# Side-chain preferences of a minibinder against HicA

A lone tyrosine, set among lysine and arginine side chains, distinguishes the site examined here on the bacterial protein HicA. All structures and outcomes were computed, and none rested on a binding measurement.

Target sequence: MNNKHRKALATVFTDPVSGTVEWTAIEKLLIAADAEVVEGNGSRVRFVKDDEVETFHRPHPAKEAKRYQVRAARAFLERIGVRP

Starting 94-residue minibinder: QEFKIIEVSKGGFNAKSERSESIIFASEKNAKAFVKFLKKKFPKLPYVLLEQPGYYAVRISLKSKKKLSKKELNKYENDVYSYSEKAREAEDRQ

Co-folded model of the target and the binder:
Amino acid sequence: MNNKHRKALATVFTDPVSGTVEWTAIEKLLIAADAEVVEGNGSRVRFVKDDEVETFHRPHPAKEAKRYQVRAARAFLERIGVRP
Amino acid sequence: QEFKIIEVSKGGFNAKSERSESIIFASEKNAKAFVKFLKKKFPKLPYVLLEQPGYYAVRISLKSKKKLSKKELNKYENDVYSYSEKAREAEDRQ
């Protein structure tokens, strides 16, 4: 996990929930946390680690993750034991 | 992980040890509305609704999802994710 990943991780755990973090930064962070990426139907993507699964709909055309996606990413990271 | 169980489906499952998918809501009201929808569409699918610091999680057993046919699973993914995405997007407008 590099400095960009650690910055994204800190942002994902910031309150109030960030509305400016880019989806690709979240996706790279989850991969750096050793989640497996599984493509779903349409623009849906699934992240799997341990006994945890989280499904997202990649934002488009916006590049920023929606706040509920940031909240979901935080919850997934907490459940796999990843914190800032 | 600190959490409070708000509601459990009949039969239940151990949310800490059983492989599950989580659908995360900001409000209890929206999480409960989603549970009502889930019970109507998939009455036999085990779930648990949890309150955690900062959010509400509806967890759904992957073991039970894997017992669904391909057709049923596709219906689940289309109906459940569409509903939950719309509800969660509406929360973000608050």
């Amino acid at each position: 996990m590099n400095n960009k990943h650690r910055k994204a991780l800190a942002t994902v755990f910031t309150d109030p929930v960030s509305g400016t973090v880019e989806w690709t930064a979240i996706e790279k962070l989850l991969i750096a946390a050793d989640a497996e990426v599984v493509e779903g139907n349409g623009s849906r993507v699934r992240f799997v680690k341990d006994d945890e699964v989280e499904t997202f709909h990649r934002p488009h055309p916006a590049k920023e993750a929606k706040r509920y996606q940031v909240r979901a990413a935080r919850a997934f990271l907490e459940r796999i034991g990843v914190r800032p | 992980q600190e959490f409070k169980i708000i509601e459990v489906s009949k039969g239940g499952f151990n949310a800490k040890s059983e492989r599950s998918e989580s659908i995360i809501f900001a409000s209890e009201k929206n999480a409960k509305a989603f549970v009502k929808f889930l019970k109507k569409k998939f009455p036999k699918l085990p779930y648990v609704l949890l309150e955690q610091p900062g959010y509400y999680a509806v967890r759904i057993s992957l073991k039970s999802k894997k017992k669904l046919s391909k057709k049923e699973l596709n219906k689940y993914e289309n109906d459940v994710y569409s509903y939950s995405e719309k509800a969660r997007e509406a929360e973000d407008r608050q």

The binder's second strand initially paired with the target's backbone at Asp51 and Val53. Its third helix ran past target Arg44 and His57 to reach that tyrosine, Tyr68. Each round mutated the best binder so far, termed the reference.

## The third helix and the second strand

In round 1, binder Asn78 to Phe lowered the predicted affinity. The asparagine had only grazed target Arg44, and the mutant could not be placed reliably on HicA. A bulky ring may have fitted poorly beside this polar patch.

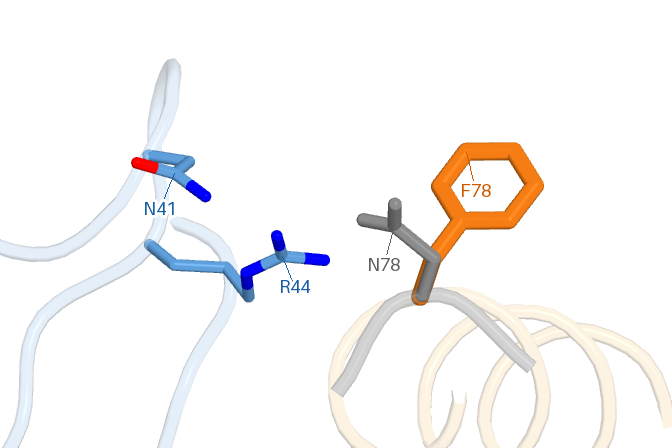
Asn78 to Phe, with the old side chain in gray, the new one in orange, and target Asn41 and Arg44 in blue. Only one of the repeated predictions is pictured each time, with dashes for its possible hydrogen bonds; the description keeps to bonds found in a majority of the models.

Round 2 combined Ile24 to His, Glu89 to Thr and Asp92 to Val, and was strongly disfavored by the calculation. Ile24 had rested against target Arg71, Ala72 and Ala75, while Glu89 and Asp92 had formed salt bridges to target Lys66 and Arg71, respectively. No dependable complex emerged, and the removal of the acids could not be separated from the change in nonpolar packing.

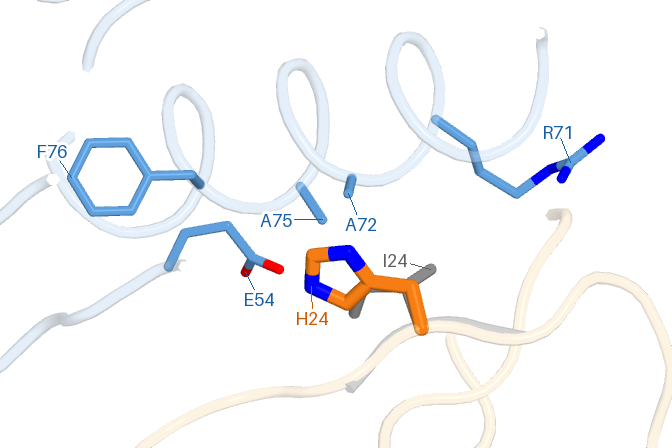
Ile24 to His, laid onto the earlier pose near target Arg71, Ala72 and Ala75.

Round 3 changed Asp92 to Trp, and predicted affinity was much higher. Besides its salt bridge, the aspartate had hydrogen-bonded to the backbone of target Arg67 and Tyr68. In a shifted pose, tryptophan lay against target Val17, Arg67, Tyr68 and Arg71. Its broad ring probably suited this mixture of nonpolar surface and flat arginine groups. This variant became the reference.

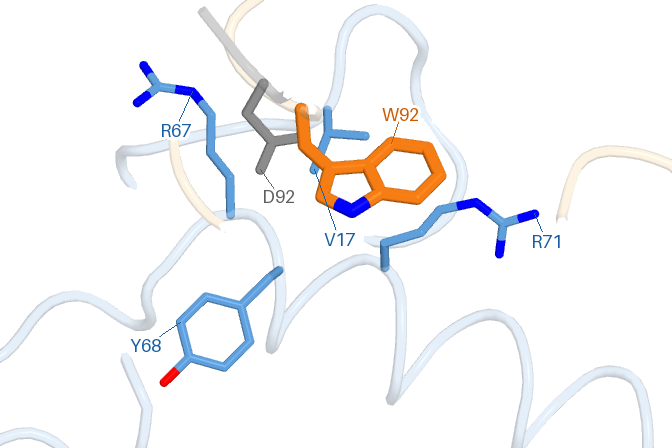
Asp92 to Trp among target Val17, Arg67, Tyr68 and Arg71, with the old binder laid onto the new pose.

Asn78 to Asp, Ala87 to Val and Trp92 to Glu, made together in round 4, were expected to give a much weaker binder. The complex could not be modelled with confidence. Loss of the tryptophan's packing was a plausible cause, since Asn78 had scarcely reached the target and Ala87 had no persistent contact, but no mutation was isolated.

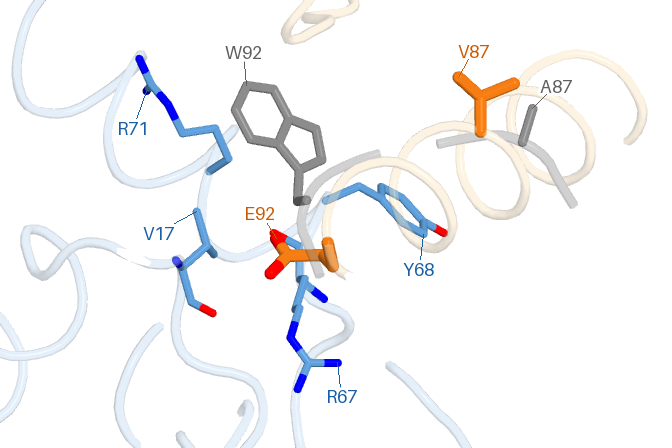
Trp92 to Glu and Ala87 to Val, laid onto the earlier pose with target Val17, Arg67, Tyr68 and Arg71.

## The loop before the second strand

The calculation disfavored Arg19 to His in round 5. Arginine had formed a salt bridge with target Asp51, hydrogen-bonded to the backbone of Asp50 and leaned on Val53. Histidine, shorter and mostly uncharged, kept none of these contacts. New salt bridges from the binder's third helix apparently did not compensate.

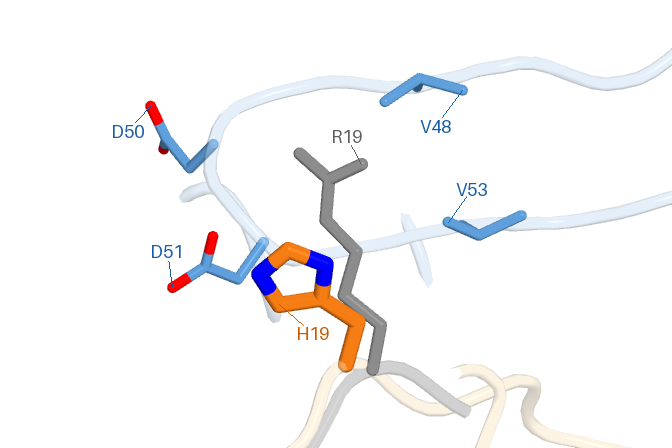
Arg19 to His beside target Val48, Asp50, Asp51 and Val53.

## The surface around target Tyr68

Round 6 introduced Ser84 to Gln, and predicted affinity fell sharply. The serine had sat against target Tyr68, whereas the mutant had no trustworthy placement. There may have been too little room beside the ring for a longer side chain.

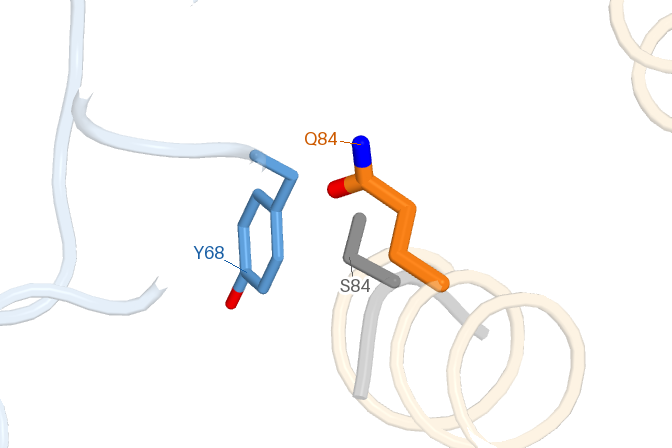
Ser84 to Gln, laid onto the earlier pose beside target Tyr68.

With Trp92 to Lys in round 7, the design was expected to be a far weaker binder. No convincing pose was found. Lysine removed the ring that had covered target Val17 and Tyr68, and probably brought positive charge close to target Arg67 and Arg71. Charge alone was an incomplete explanation, because aspartate had also fared much worse than tryptophan.

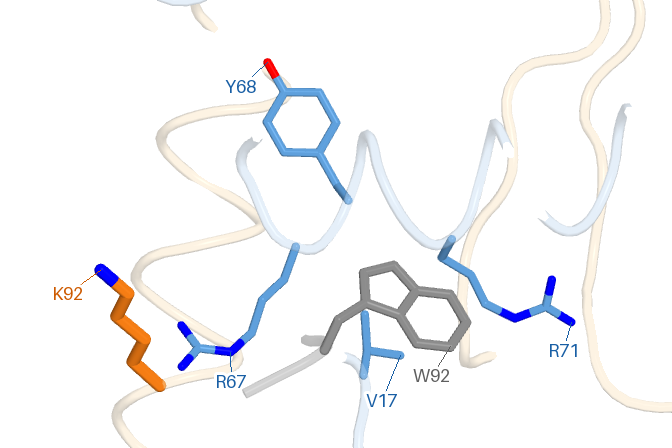
Trp92 to Lys, laid onto the earlier pose among target Val17, Arg67, Tyr68 and Arg71.

## The target's sheet and neighboring helix

Round 8 brought together Ala15 to Val, Leu62 to Met and Tyr81 to Leu, and was favored by the calculation. Position 15 had no lasting target contact in either form, and leucine at 81 lay against target His57, as tyrosine had. Methionine kept the contact with target Val53 and also reached Arg46, while binder Ser20 regained its backbone pairing. Methionine's longer, flexible chain may have helped, but its contribution was not isolated. All three mutations were carried forward.

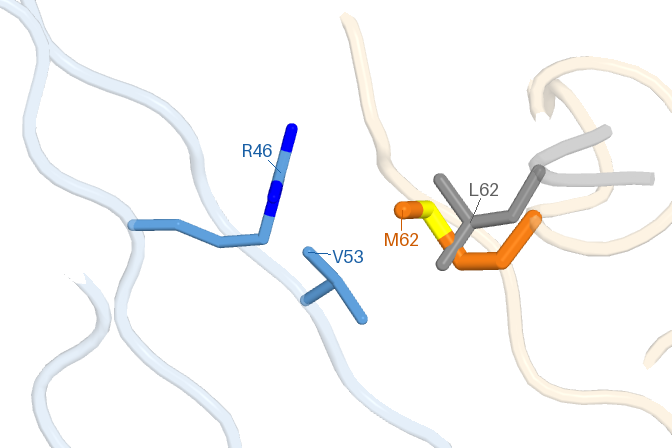
Leu62 to Met beside target Arg46 and Val53.

In round 9, Ala26 to Leu raised the predicted affinity. Alanine had made no regular contact from this loop, and leucine only brushed target Arg71, so direct packing explained little. Hydrogen bonds were rearranged elsewhere, with binder Arg59 reaching the backbone of target Asp51 and binder Ser82 reaching target Arg44, which suggested an indirect effect. Leu26 joined the reference.

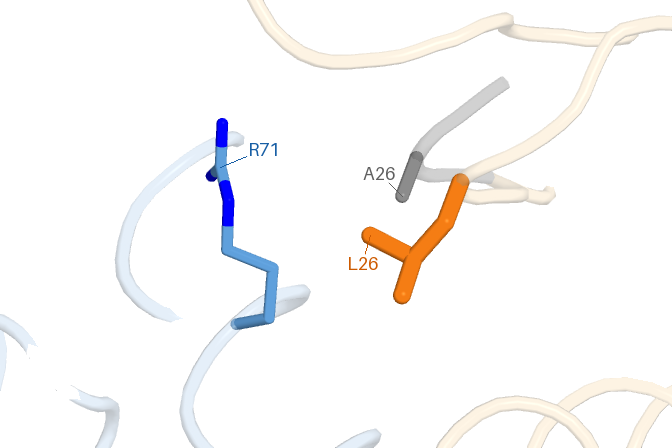
Ala26 to Leu near target Arg71.

Leu81 to Lys, in round 10, gave a much lower predicted affinity. Leucine had by then settled against target Arg44, whereas lysine lay against target Asn41, and the binder lost hydrogen bonds to both residues. Repulsion between lysine and arginine may have disturbed this stretch of the helix.

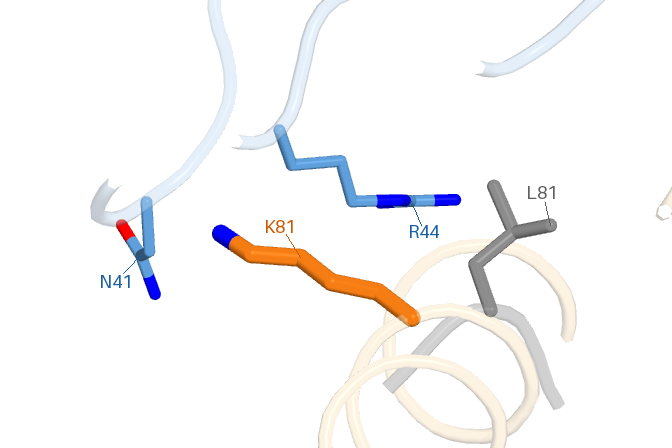
Leu81 to Lys near target Asn41 and Arg44, with the old binder laid onto the new pose.

Round 11 combined Glu21 to Tyr, Ile24 to Thr and Arg88 to Tyr, a set the calculation heavily disfavored. Tyr21 still met target Val53 but lacked glutamate's hydrogen bond to Thr55. Thr24 merely skimmed the target, where isoleucine had packed against Arg71 and Ala72. Tyr88 met target His57, giving up arginine's salt bridge to Glu54 and its contact with Tyr68. The pose also shifted, and no single mutation could be blamed.

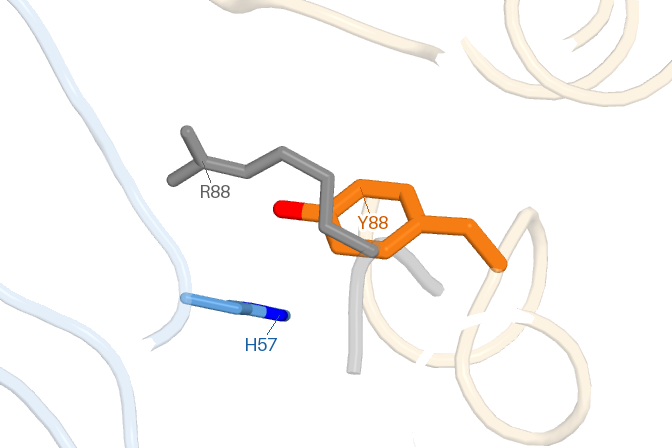
Arg88 to Tyr near target His57, with the old binder laid onto the new pose.

Round 12 reverted Leu81 to Tyr and left predicted affinity essentially unchanged. Tyrosine retained the packing against target Arg44 and added hydrogen bonds to target Arg46 and Thr55. The loss of hydrogen bonds from binder Arg59 and Ser82 may have offset these additions. The reference kept leucine.

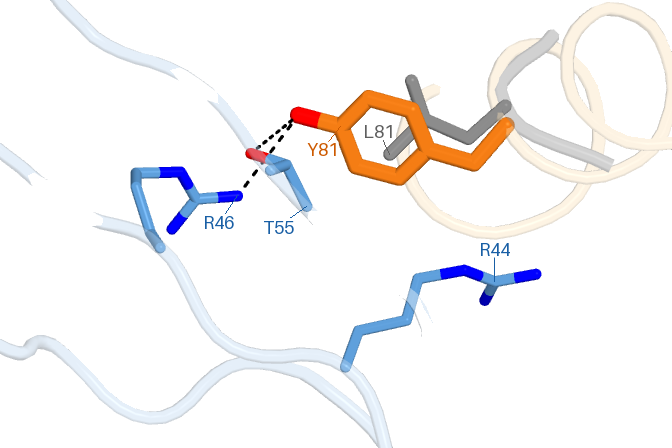
Leu81 to Tyr beside target Arg44, Arg46 and Thr55.

## The tip of the third helix

The calculation was largely indifferent to Arg93 to Lys in round 13. Arginine had made only glancing contact with target Arg67, and lysine made none consistently. A swap that conserved charge at the rim presumably disturbed little, and Arg93 was retained.

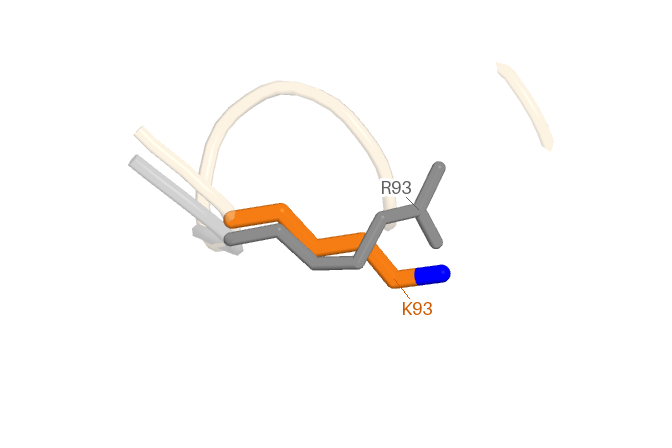
Arg93 to Lys, with no target residue close enough to be drawn.

## The paired strands and their surroundings

In round 14, Ser22 to Ile was expected to produce a much weaker binder. The backbone hydrogen bond to target Val53 survived and isoleucine added packing against target Arg79, although binder Glu21 lost its contact with target Val53. Crowding by the branched side chain was possible, but the contacts did not account for so large an effect.

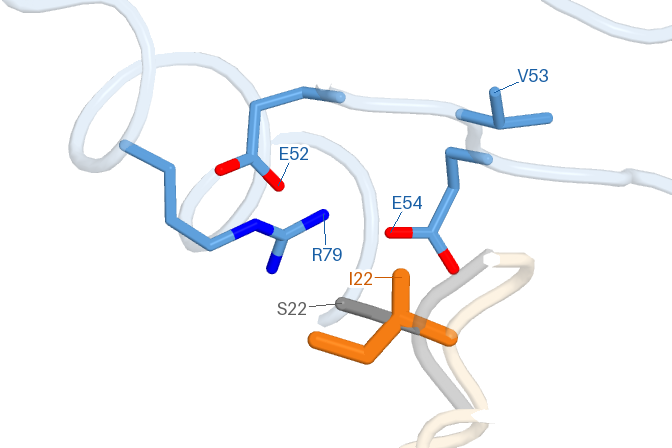
Ser22 to Ile beside target Glu52, Val53, Glu54 and Arg79.

Round 15 introduced Ser17 to His, Ser20 to Tyr and Gly54 to Gln, and predicted affinity was lower. His17 lost serine's faint contact with target Asp51. Tyr20 preserved the strand pairing and added hydrogen bonds to target Glu52 and Arg79, while Gln54 bonded to target Arg71, which glycine had hardly reached. Binder Arg59, however, lost its links to target Asp51 and Glu52. Tyrosine may have competed with it, although the mutations were not tested separately.

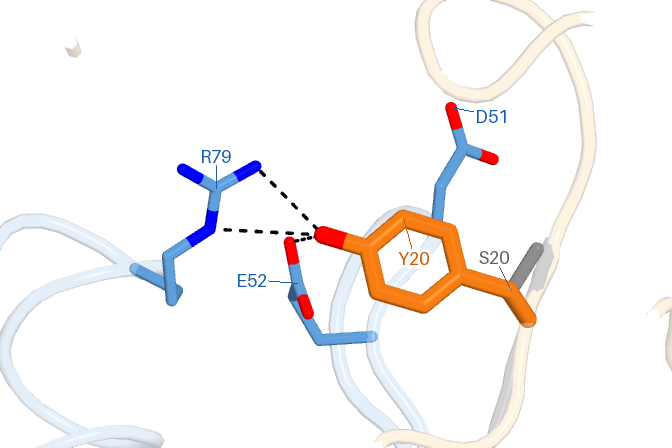
Ser20 to Tyr beside target Asp51, Glu52 and Arg79.

Tyr55 to Phe, in round 16, was strongly disfavored by the calculation. The ring stayed against target Ala75 and also met Arg71, but binder Arg59 lost its hydrogen bond to target Asp51, and binder Arg88 its salt bridge to target Glu54. The deleted hydroxyl had no steady target partner in the reference, so its importance remained unexplained.

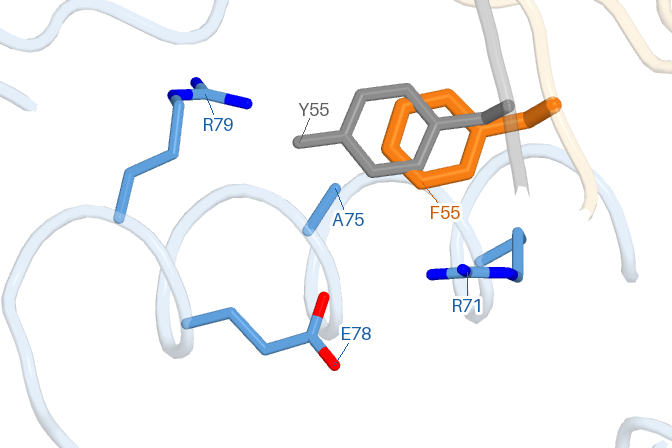
Tyr55 to Phe among target Arg71, Ala75, Glu78 and Arg79.

## The interface as a whole

The best design overall was that of round 9, carrying Ala15 to Val, Ala26 to Leu, Leu62 to Met, Tyr81 to Leu and Asp92 to Trp. It had a confidently modelled interface and was expected to be a much stronger binder than the starting design.

Final sequence: QEFKIIEVSKGGFNVKSERSESIIFLSEKNAKAFVKFLKKKFPKLPYVLLEQPGYYAVRISMKSKKKLSKKELNKYENDVLSYSEKAREAEWRQ

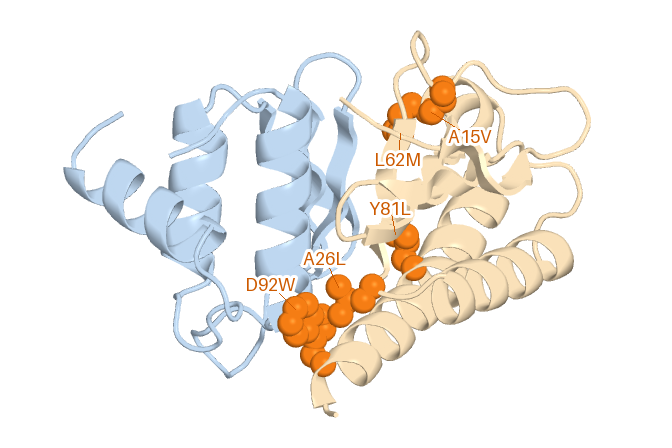
The final complex, with the target in pale blue, the binder in pale orange and the side chains that differ from the start as orange spheres.

The predictions most clearly favored tryptophan at binder position 92, spread across target Val17, Arg67, Tyr68 and Arg71. Along the same helix, they preferred a small serine at 84 and an uncharged leucine or tyrosine at 81. Around the paired strands, they favored a long, positive arginine at 19 facing target Asp51, serine at 22 and tyrosine at 55. Leucine at 26 was also favored, perhaps indirectly, while Met62 had support only as part of a group.

The favored design also retained nonpolar Ile24 against the target's helix, and salt bridges from binder Arg59, Glu85, Arg88 and Glu89 to target Glu52, Arg44, Glu54 and Lys66, respectively, although none of these positions was varied alone. The predictions argued against lysine at 81 or 92, against the bulkier residues tried at 22, 78 and 84, and against gaining new contacts at the expense of the existing polar network.